# Mutating a minibinder against NusG

The target is NusG, a bacterial transcription antitermination factor; the sequence shown may be a single domain of it.

Target sequence: MKFFTKGWHVIYVKSRQERKVYDSLMKMSIESFLPLVKTVRQWSDRKKTIEIPLFPSYVFVNIHSSLDFYRALSVEGACAYIRFGNDYAVVRDSEIEKVRILLNIDGVTDIATTEVLPKVGEIRKVEYGPLVGLECEVLRVDNKDMILVRIDSLDKNISATLSSSILSDCISSAI

Starting minibinder, 64 residues: SEVERMKATLREMLEIFAILQRQYAEQRRMAGIISAEAIQAFYDQMMEFRQAIRDFEVELRRKQ

In silico complex, binder last:
């Protein structure tokens, strides 16, 4: 028997639909959180500061009723709630607050991004955010801000683009 | 009344389920873009809702 658990859940959304889903959830009066990080992109003849999702394809929603749980899932662009095994992933309020605080410290990105990038095949631990404690395999390294990983502990392949700043040092190699 | 509130809730649940059914069909058409695992997770979560609706209907009948 499965029971609804109140609290912060994670909705997996279509790529590049995070803002749209977030906006729709807010219009439905469903408390939601889309953590964004500022980055500088070269665009034509100038630099622009843009905001990209800290957790691509994830939107957090604070669910207080089973009806709202499914109302949130019905938003265009929402694909599924994240599960760990048979249980929905639930993030503690304190962990959400830690992310909010982190995002208000601009220097954190600079600190994490100036070191050695992970290598493909390394197993690393997520050290911050709702996936903290999970081990993942580095699948691709585009740069210090975009590292594609696979999370093996969920008994399925979940790919996520993560910043190197939230990963531990290498703990082993899949190769 | 409680019964009337429950009937309103059931109507909303059925509307949401209809939306989920349409979204599932759309995801099926996008299978090359959306992973098979995500589509299966959506289906499983939609079927959980169907069961929740059935349980709610039973409870409503018991209060009438």
């Amino acid at each position: 028997m499965k029971f609804f658990t109140k609290g912060w859940h994670v909705i997996y959304v279509k790529s590049r639909q995070e803002r749209k889903v977030y906006d729709s959830l807010m219009k439905m009066s469903i408390e939601s959180f889309l953590p964004l990080v500022k980055t500088v992109r070269q665009w034509s003849d100038r630099k622009k500061t843009i905001e990209i999702p800290l957790f691509p394809s994830y939107v957090f929603v604070n669910i207080h009723s089973s009806l709202d749980f499914y109302r949130a899932l019905s938003v265009e662009g929402a694909c599924a709630y994240i599960r760990f095994g048979n249980d929905y992933a639930v993030v503690r309020d304190s962990e959400i607050e830690k992310v909010r605080i982190l995002l208000n410290i601009d220097g954190v990105t600079d600190i994490a991004t100036t070191e050695v990038l992970p290598k493909v095949g390394e197993i690393r631990k997520v050290e911050y955010g709702p996936l903290v404690g999970l081990e993942c395999e580095v699948l691709r390294v585009d740069n210090k801000d975009m590292i594609l990983v696979r999370i093996d502990s969920l008994d399925k392949n979940i790919s996520a683009t993560l910043s190197s700043s939230i990963l531990s040092d290498c703990i082993s190699s899949a190769i | 009344s409680e019964v009337e509130r429950m009937k309103a809730t059931l109507r909303e649940m059925l509307e949401i389920f209809a939306i989920l059914q349409r979204q599932y069909a759309e995801q099926r058409r996008m299978a090359g873009i959306i992973s098979a695992e995500a589509i299966q997770a959506f289906y499983d979560q939609m079927m959980e809702f169907r069961q929740a609706i059935r349980d709610f209907e039973v409870e409503l009948r018991r209060k009438q």

The site includes a target helix (Y70, R71, L73, S74), strand residues (Y12, C79, A80, Y81) and loop residues (K14, V75, R83, Y88). The binder meets it with two helices. Below, residues belong to the binder unless assigned to the target.

All structures and changes in binding are computed predictions, and none has been checked by experiment. Each variant is built on the running best, initially the starting design, and compared with it.

## Variant 1

What does A38K do on helix 2?

Result: It is predicted to impair binding severely. A38 rests against target Y12, whereas the lysine variant cannot be placed reliably. A long, charged side chain may fit poorly beside that ring.

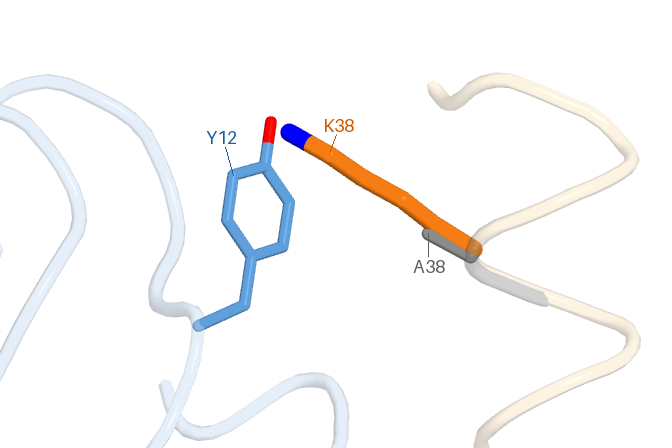
A38K overlaid on the earlier pose near target Y12, with the old side chain gray, the new one orange and target residues blue. Each close-up shows one of several predicted models, with close polar atoms joined by dashes; the discussion ignores those that don't recur across predictions.

## Variant 2

How does Q27I+F42L fare?

Result: This variant is expected to be a much weaker binder. Beforehand, Q27 on helix 1 grazes target A78 and C79, and F42 on helix 2 lies against target L73 and C79. No dependable binding position emerges afterward, and neither mutation can be blamed alone.

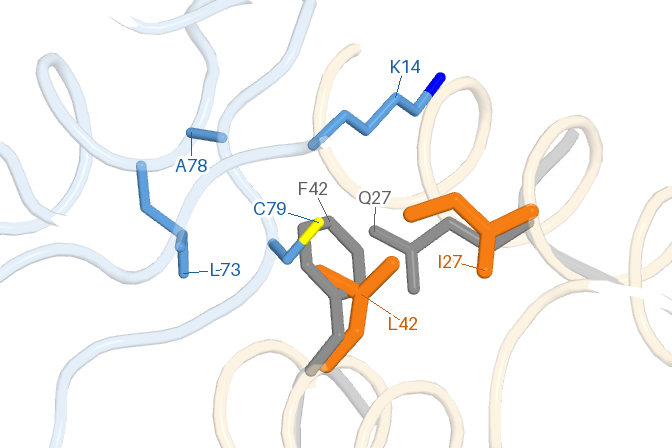
Q27I+F42L overlaid on the earlier pose, with target K14, L73, A78 and C79.

## Variant 3

What follows from E48W+F49M on helix 2?

Result: The pair is predicted to impair binding. E48 forms a salt bridge with target R83 and a hydrogen bond to target Y88; tryptophan merely leans on both. M49 keeps the contact F49 has with target Y70. The lost polar bonds are a plausible cause, though not an isolated one.

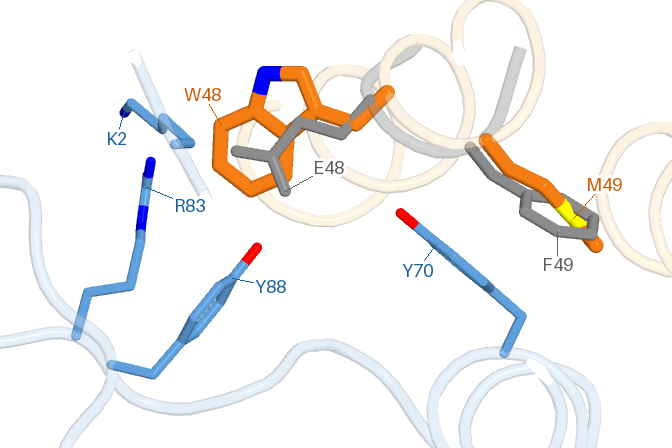
E48W+F49M with target Y70, R83 and Y88.

## Variant 4

How does Q45W on helix 2 affect binding?

Result: A far weaker binder is expected. Q45 fits against target A80, Y81 and Y88 and hydrogen-bonds to the backbone of Y81. With tryptophan the binder's placement becomes uncertain, perhaps because the bulky ring cannot reproduce that fit.

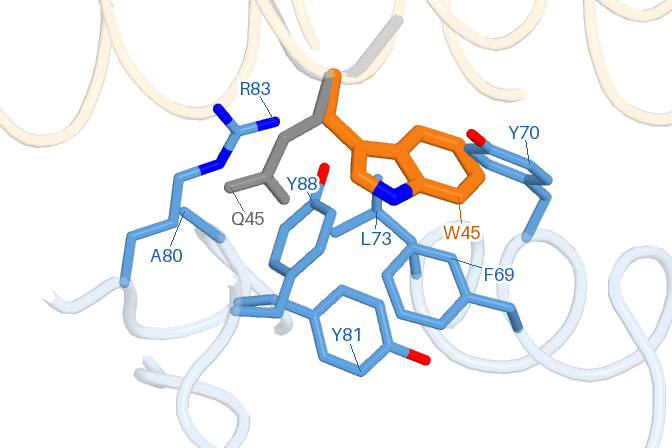
Q45W overlaid on the earlier pose, with target A80, Y81 and Y88.

## Variant 5

What does I34Y do in the loop between the helices?

Result: It is predicted to improve binding. Isoleucine only brushes target K14, while tyrosine settles against target K14 and C79, probably helped by its longer reach. I34Y joins the running best.

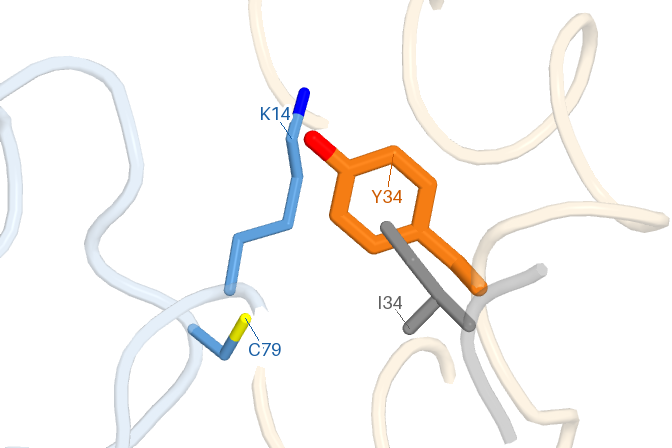
I34Y with target K14 and C79.

## Variant 6

How does E48F compare?

Result: It is expected to be a much weaker binder. The ring only skims target R83, Y88 and nearby residues. Q45 gains contact with target L73, apparently too little to offset glutamate's lost salt bridge and hydrogen bond.

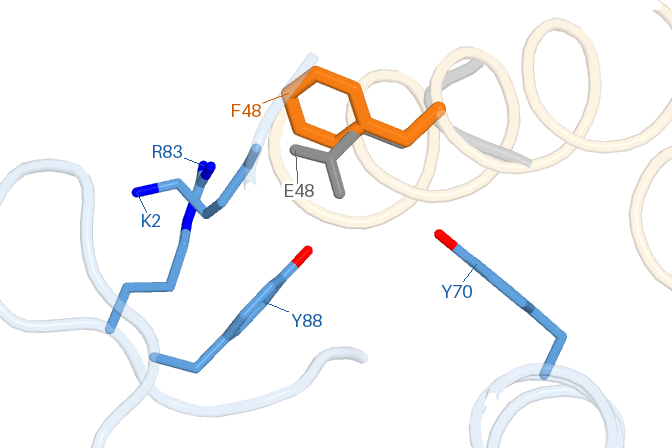
E48F with target K2, Y70, R83 and Y88.

## Variant 7

What happens with Q45M?

Result: Methionine is predicted to impair binding greatly. It lies against target Y70 and L73, without the bond to the target Y81 backbone. The binder shifts, parting Y34 from target K14 and F42 from target C79, and breaking the E48 salt bridge. Glutamine's amide may therefore help position the whole binder.

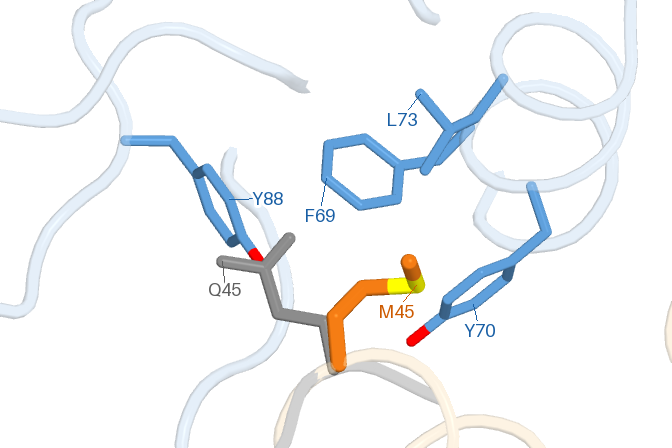
Q45M with target F69, Y70, L73 and Y88, the old binder overlaid on the new pose.

## Variant 8

What is the effect of E48I?

Result: A much weaker binder is expected. Isoleucine can form neither of glutamate's polar bonds and hardly reaches the target, while Q45 loses contact with target Y88. A branched hydrophobic group seems no better a substitute than phenylalanine.

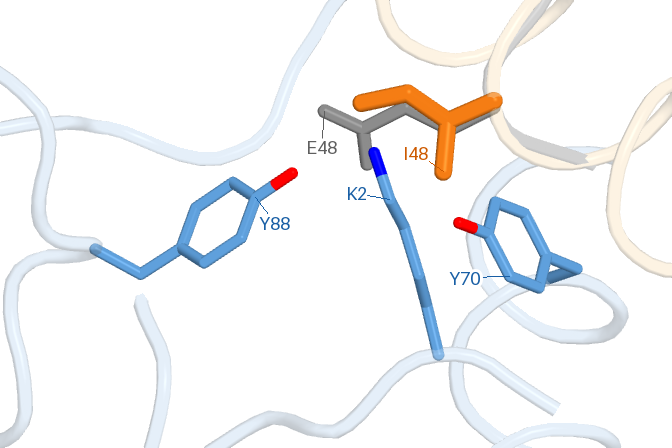
E48I with target K2, Y70 and Y88, the old binder overlaid on the new pose.

## Variant 9

How does Q23Y on helix 1 fare?

Result: It is predicted to impair binding sharply. Q23 touches target S74 and hydrogen-bonds to its backbone. The variant docks differently, with Y23 against target V10, F55, Y58, I82 and F84, suggesting that the original site accommodates the ring poorly.

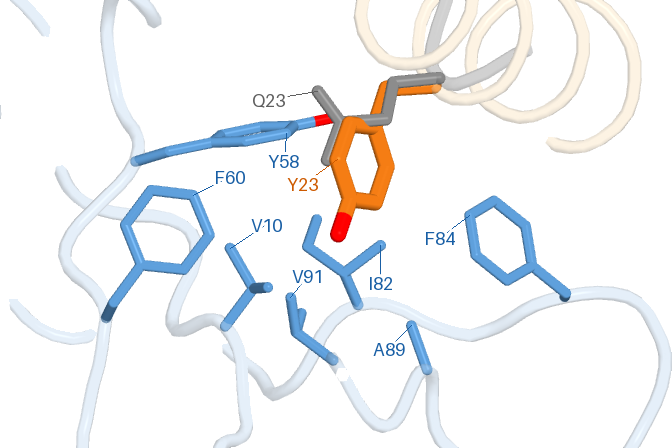
Q23Y with target V10, Y58, I82 and F84, the old binder overlaid on the new pose.

## Variant 10

What does L20F do on helix 1?

Result: The variant is expected to be a far weaker binder. Phenylalanine keeps leucine's contacts with target L73 and S74 and adds target Y70, which A52 now also meets. However, Q45 replaces F42 against target L73, so the larger ring may disturb neighbouring packing.

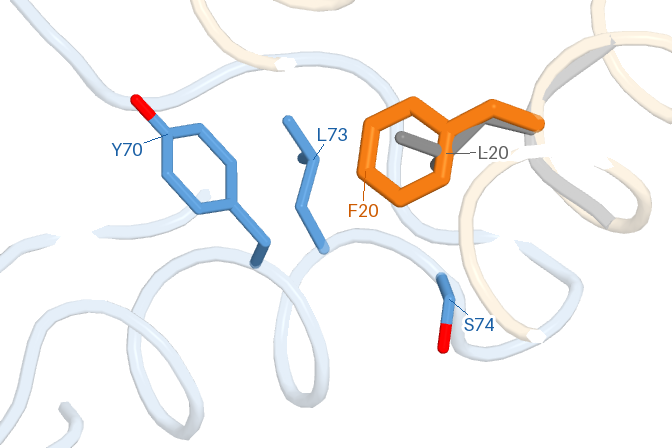
L20F with target Y70, L73 and S74.

## Variant 11

What follows when Y34F removes the loop tyrosine's hydroxyl?

Result: This is predicted to impair binding greatly. Both rings lie against target K14 and C79, so the contacts do not explain the difference.

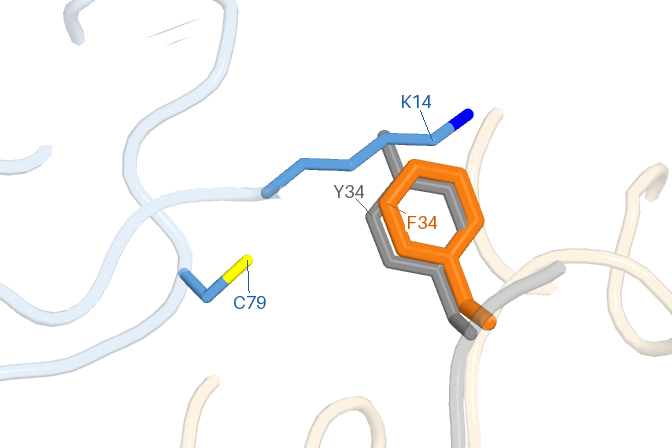
Y34F with target K14 and C79.

## Variant 12

How does E48G affect binding?

Result: A weaker binder is expected. Glycine gives up the bonds to target R83 and Y88, leaving only a faint contact with target Y70. The penalty is smaller than with phenylalanine or isoleucine, so those side chains may carry a cost beyond the missing bonds.

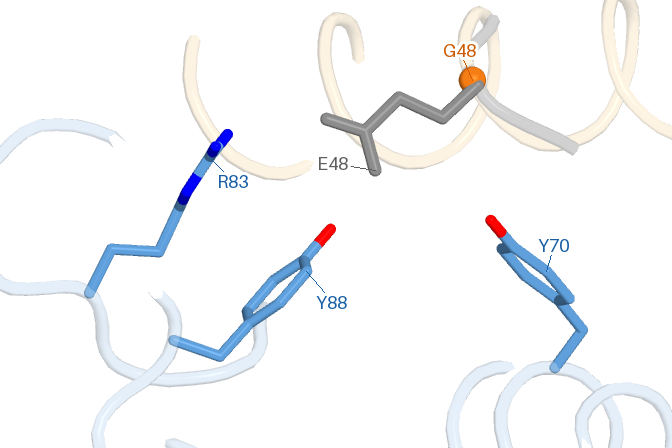
E48G with target Y70, R83 and Y88.

## Variant 13

What happens with A52M on helix 2?

Result: The variant is expected to be a stronger binder. Alanine touches target F3, whereas methionine lies against target S66 and Y70. Its long, flexible side chain probably covers the target helix better. A52M is carried forward with I34Y.

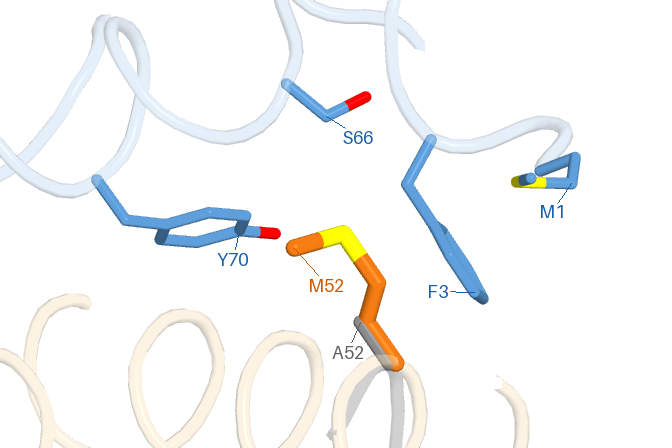
A52M with target F3, S66 and Y70.

## Variant 14

How does A38I+F42H compare?

Result: Together they are predicted to improve binding. A38 by now only grazes target C79, while isoleucine rests on target Y12 and C79. H42 trades phenylalanine's packing against target L73 and C79 for a hydrogen bond to the C79 backbone. E12 and I16 lose contact with target L67. Either mutation, or both, could supply the gain, and both enter the running best.

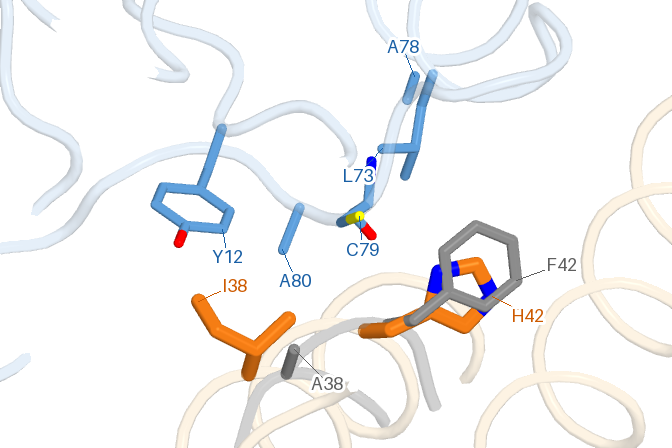
A38I+F42H with target Y12, L73 and C79.

## Variant 15

What is the effect of Q23K+Y34I?

Result: Binding is predicted to stay about the same. Q23 hydrogen-bonds to the target backbone at S74 and V75; lysine does so at L73, V75 and A78. Contact with target C79 fades at position 34 and disappears at I38, but Q27 gains a bond to its backbone. D44 takes over from E48 in the salt bridge to target R83. Gains and losses may cancel, and the running best is unchanged.

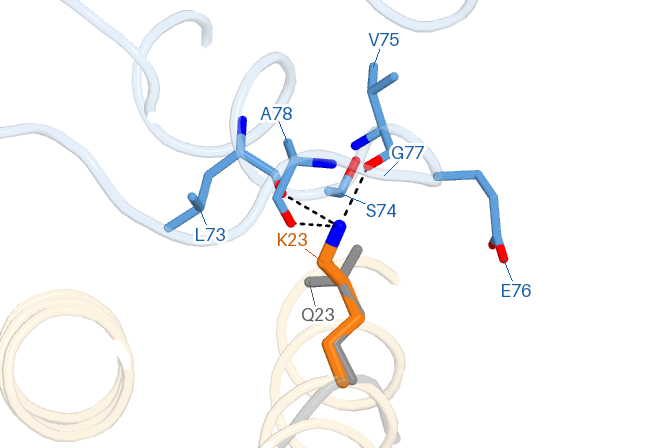
Q23K with target L73, S74, V75 and A78.

## Variant 16

How does L20Y+E48Y fare?

Result: It is expected to be a much weaker binder. Y20 retains leucine's contacts and adds packing and a backbone hydrogen bond at target Y70. Y48 touches target M1 and Y70 but loses glutamate's bonds to target Y70, R83 and Y88. Q23 also switches from target S74 and V75 to the target L73 backbone. Earlier variants suggest that either ring could contribute.

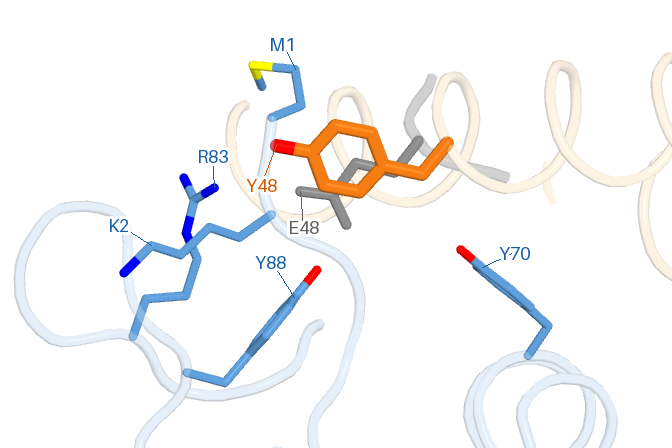
E48Y with target M1, Y70, R83 and Y88.

## Variant 17

What does Q45R do?

Result: Arginine is predicted to impair binding severely. It contacts target F69, L73 and Y88, hydrogen-bonding to the last, but loses the bond to the target Y81 backbone. Its positive charge sits near target R83, and repulsion may explain why the E48 salt bridge breaks. I38 also leaves target C79.

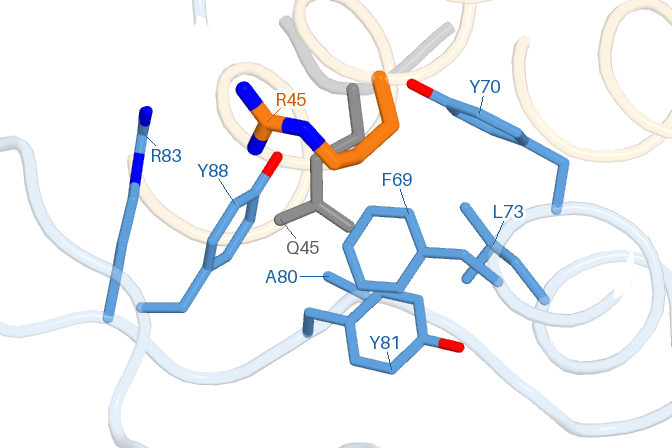
Q45R with target F69, L73, Y81, R83 and Y88.

## What this target wants from a binder

The best design carries I34Y+A38I+F42H+A52M. It is expected to be a far stronger binder than the start, and its interface is modelled with confidence.

Final sequence: SEVERMKATLREMLEIFAILQRQYAEQRRMAGIYSAEIIQAHYDQMMEFRQMIRDFEVELRRKQ

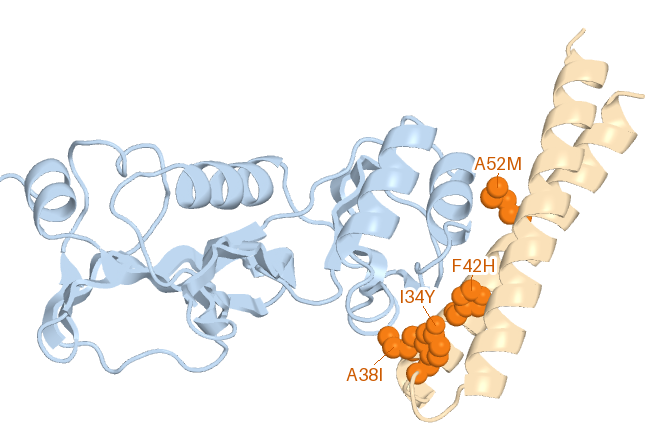
The final complex, with the target pale blue, the binder pale orange and side chains that differ from the start as orange spheres.

The predictions favor polar side chains that reach the target's backbone: Q45 to target Y81, Q23 to target S74 and V75, and H42, tested only alongside I38, to target C79. Lysine at 23 appears tolerable, at least with Y34I. They also favor an acidic partner for target R83, supplied here by E48.

Around these bonds, the predictions favor close packing: leucine at 20 against target L73 and S74, tyrosine at 34 against target C79, isoleucine at 38 against target Y12 and C79, and methionine at 52 against target S66 and Y70. I16, I19, F49 and the salt bridge from E12 to target R71 complete the interface, though none is tested alone.

The predictions argue against aromatic rings at 20 or 23, phenylalanine at 34, lysine at 38, tryptophan, methionine or arginine at 45, and hydrophobic residues or glycine at 48. In these models, a new contact often fails to repay the loss of a well-placed polar bond.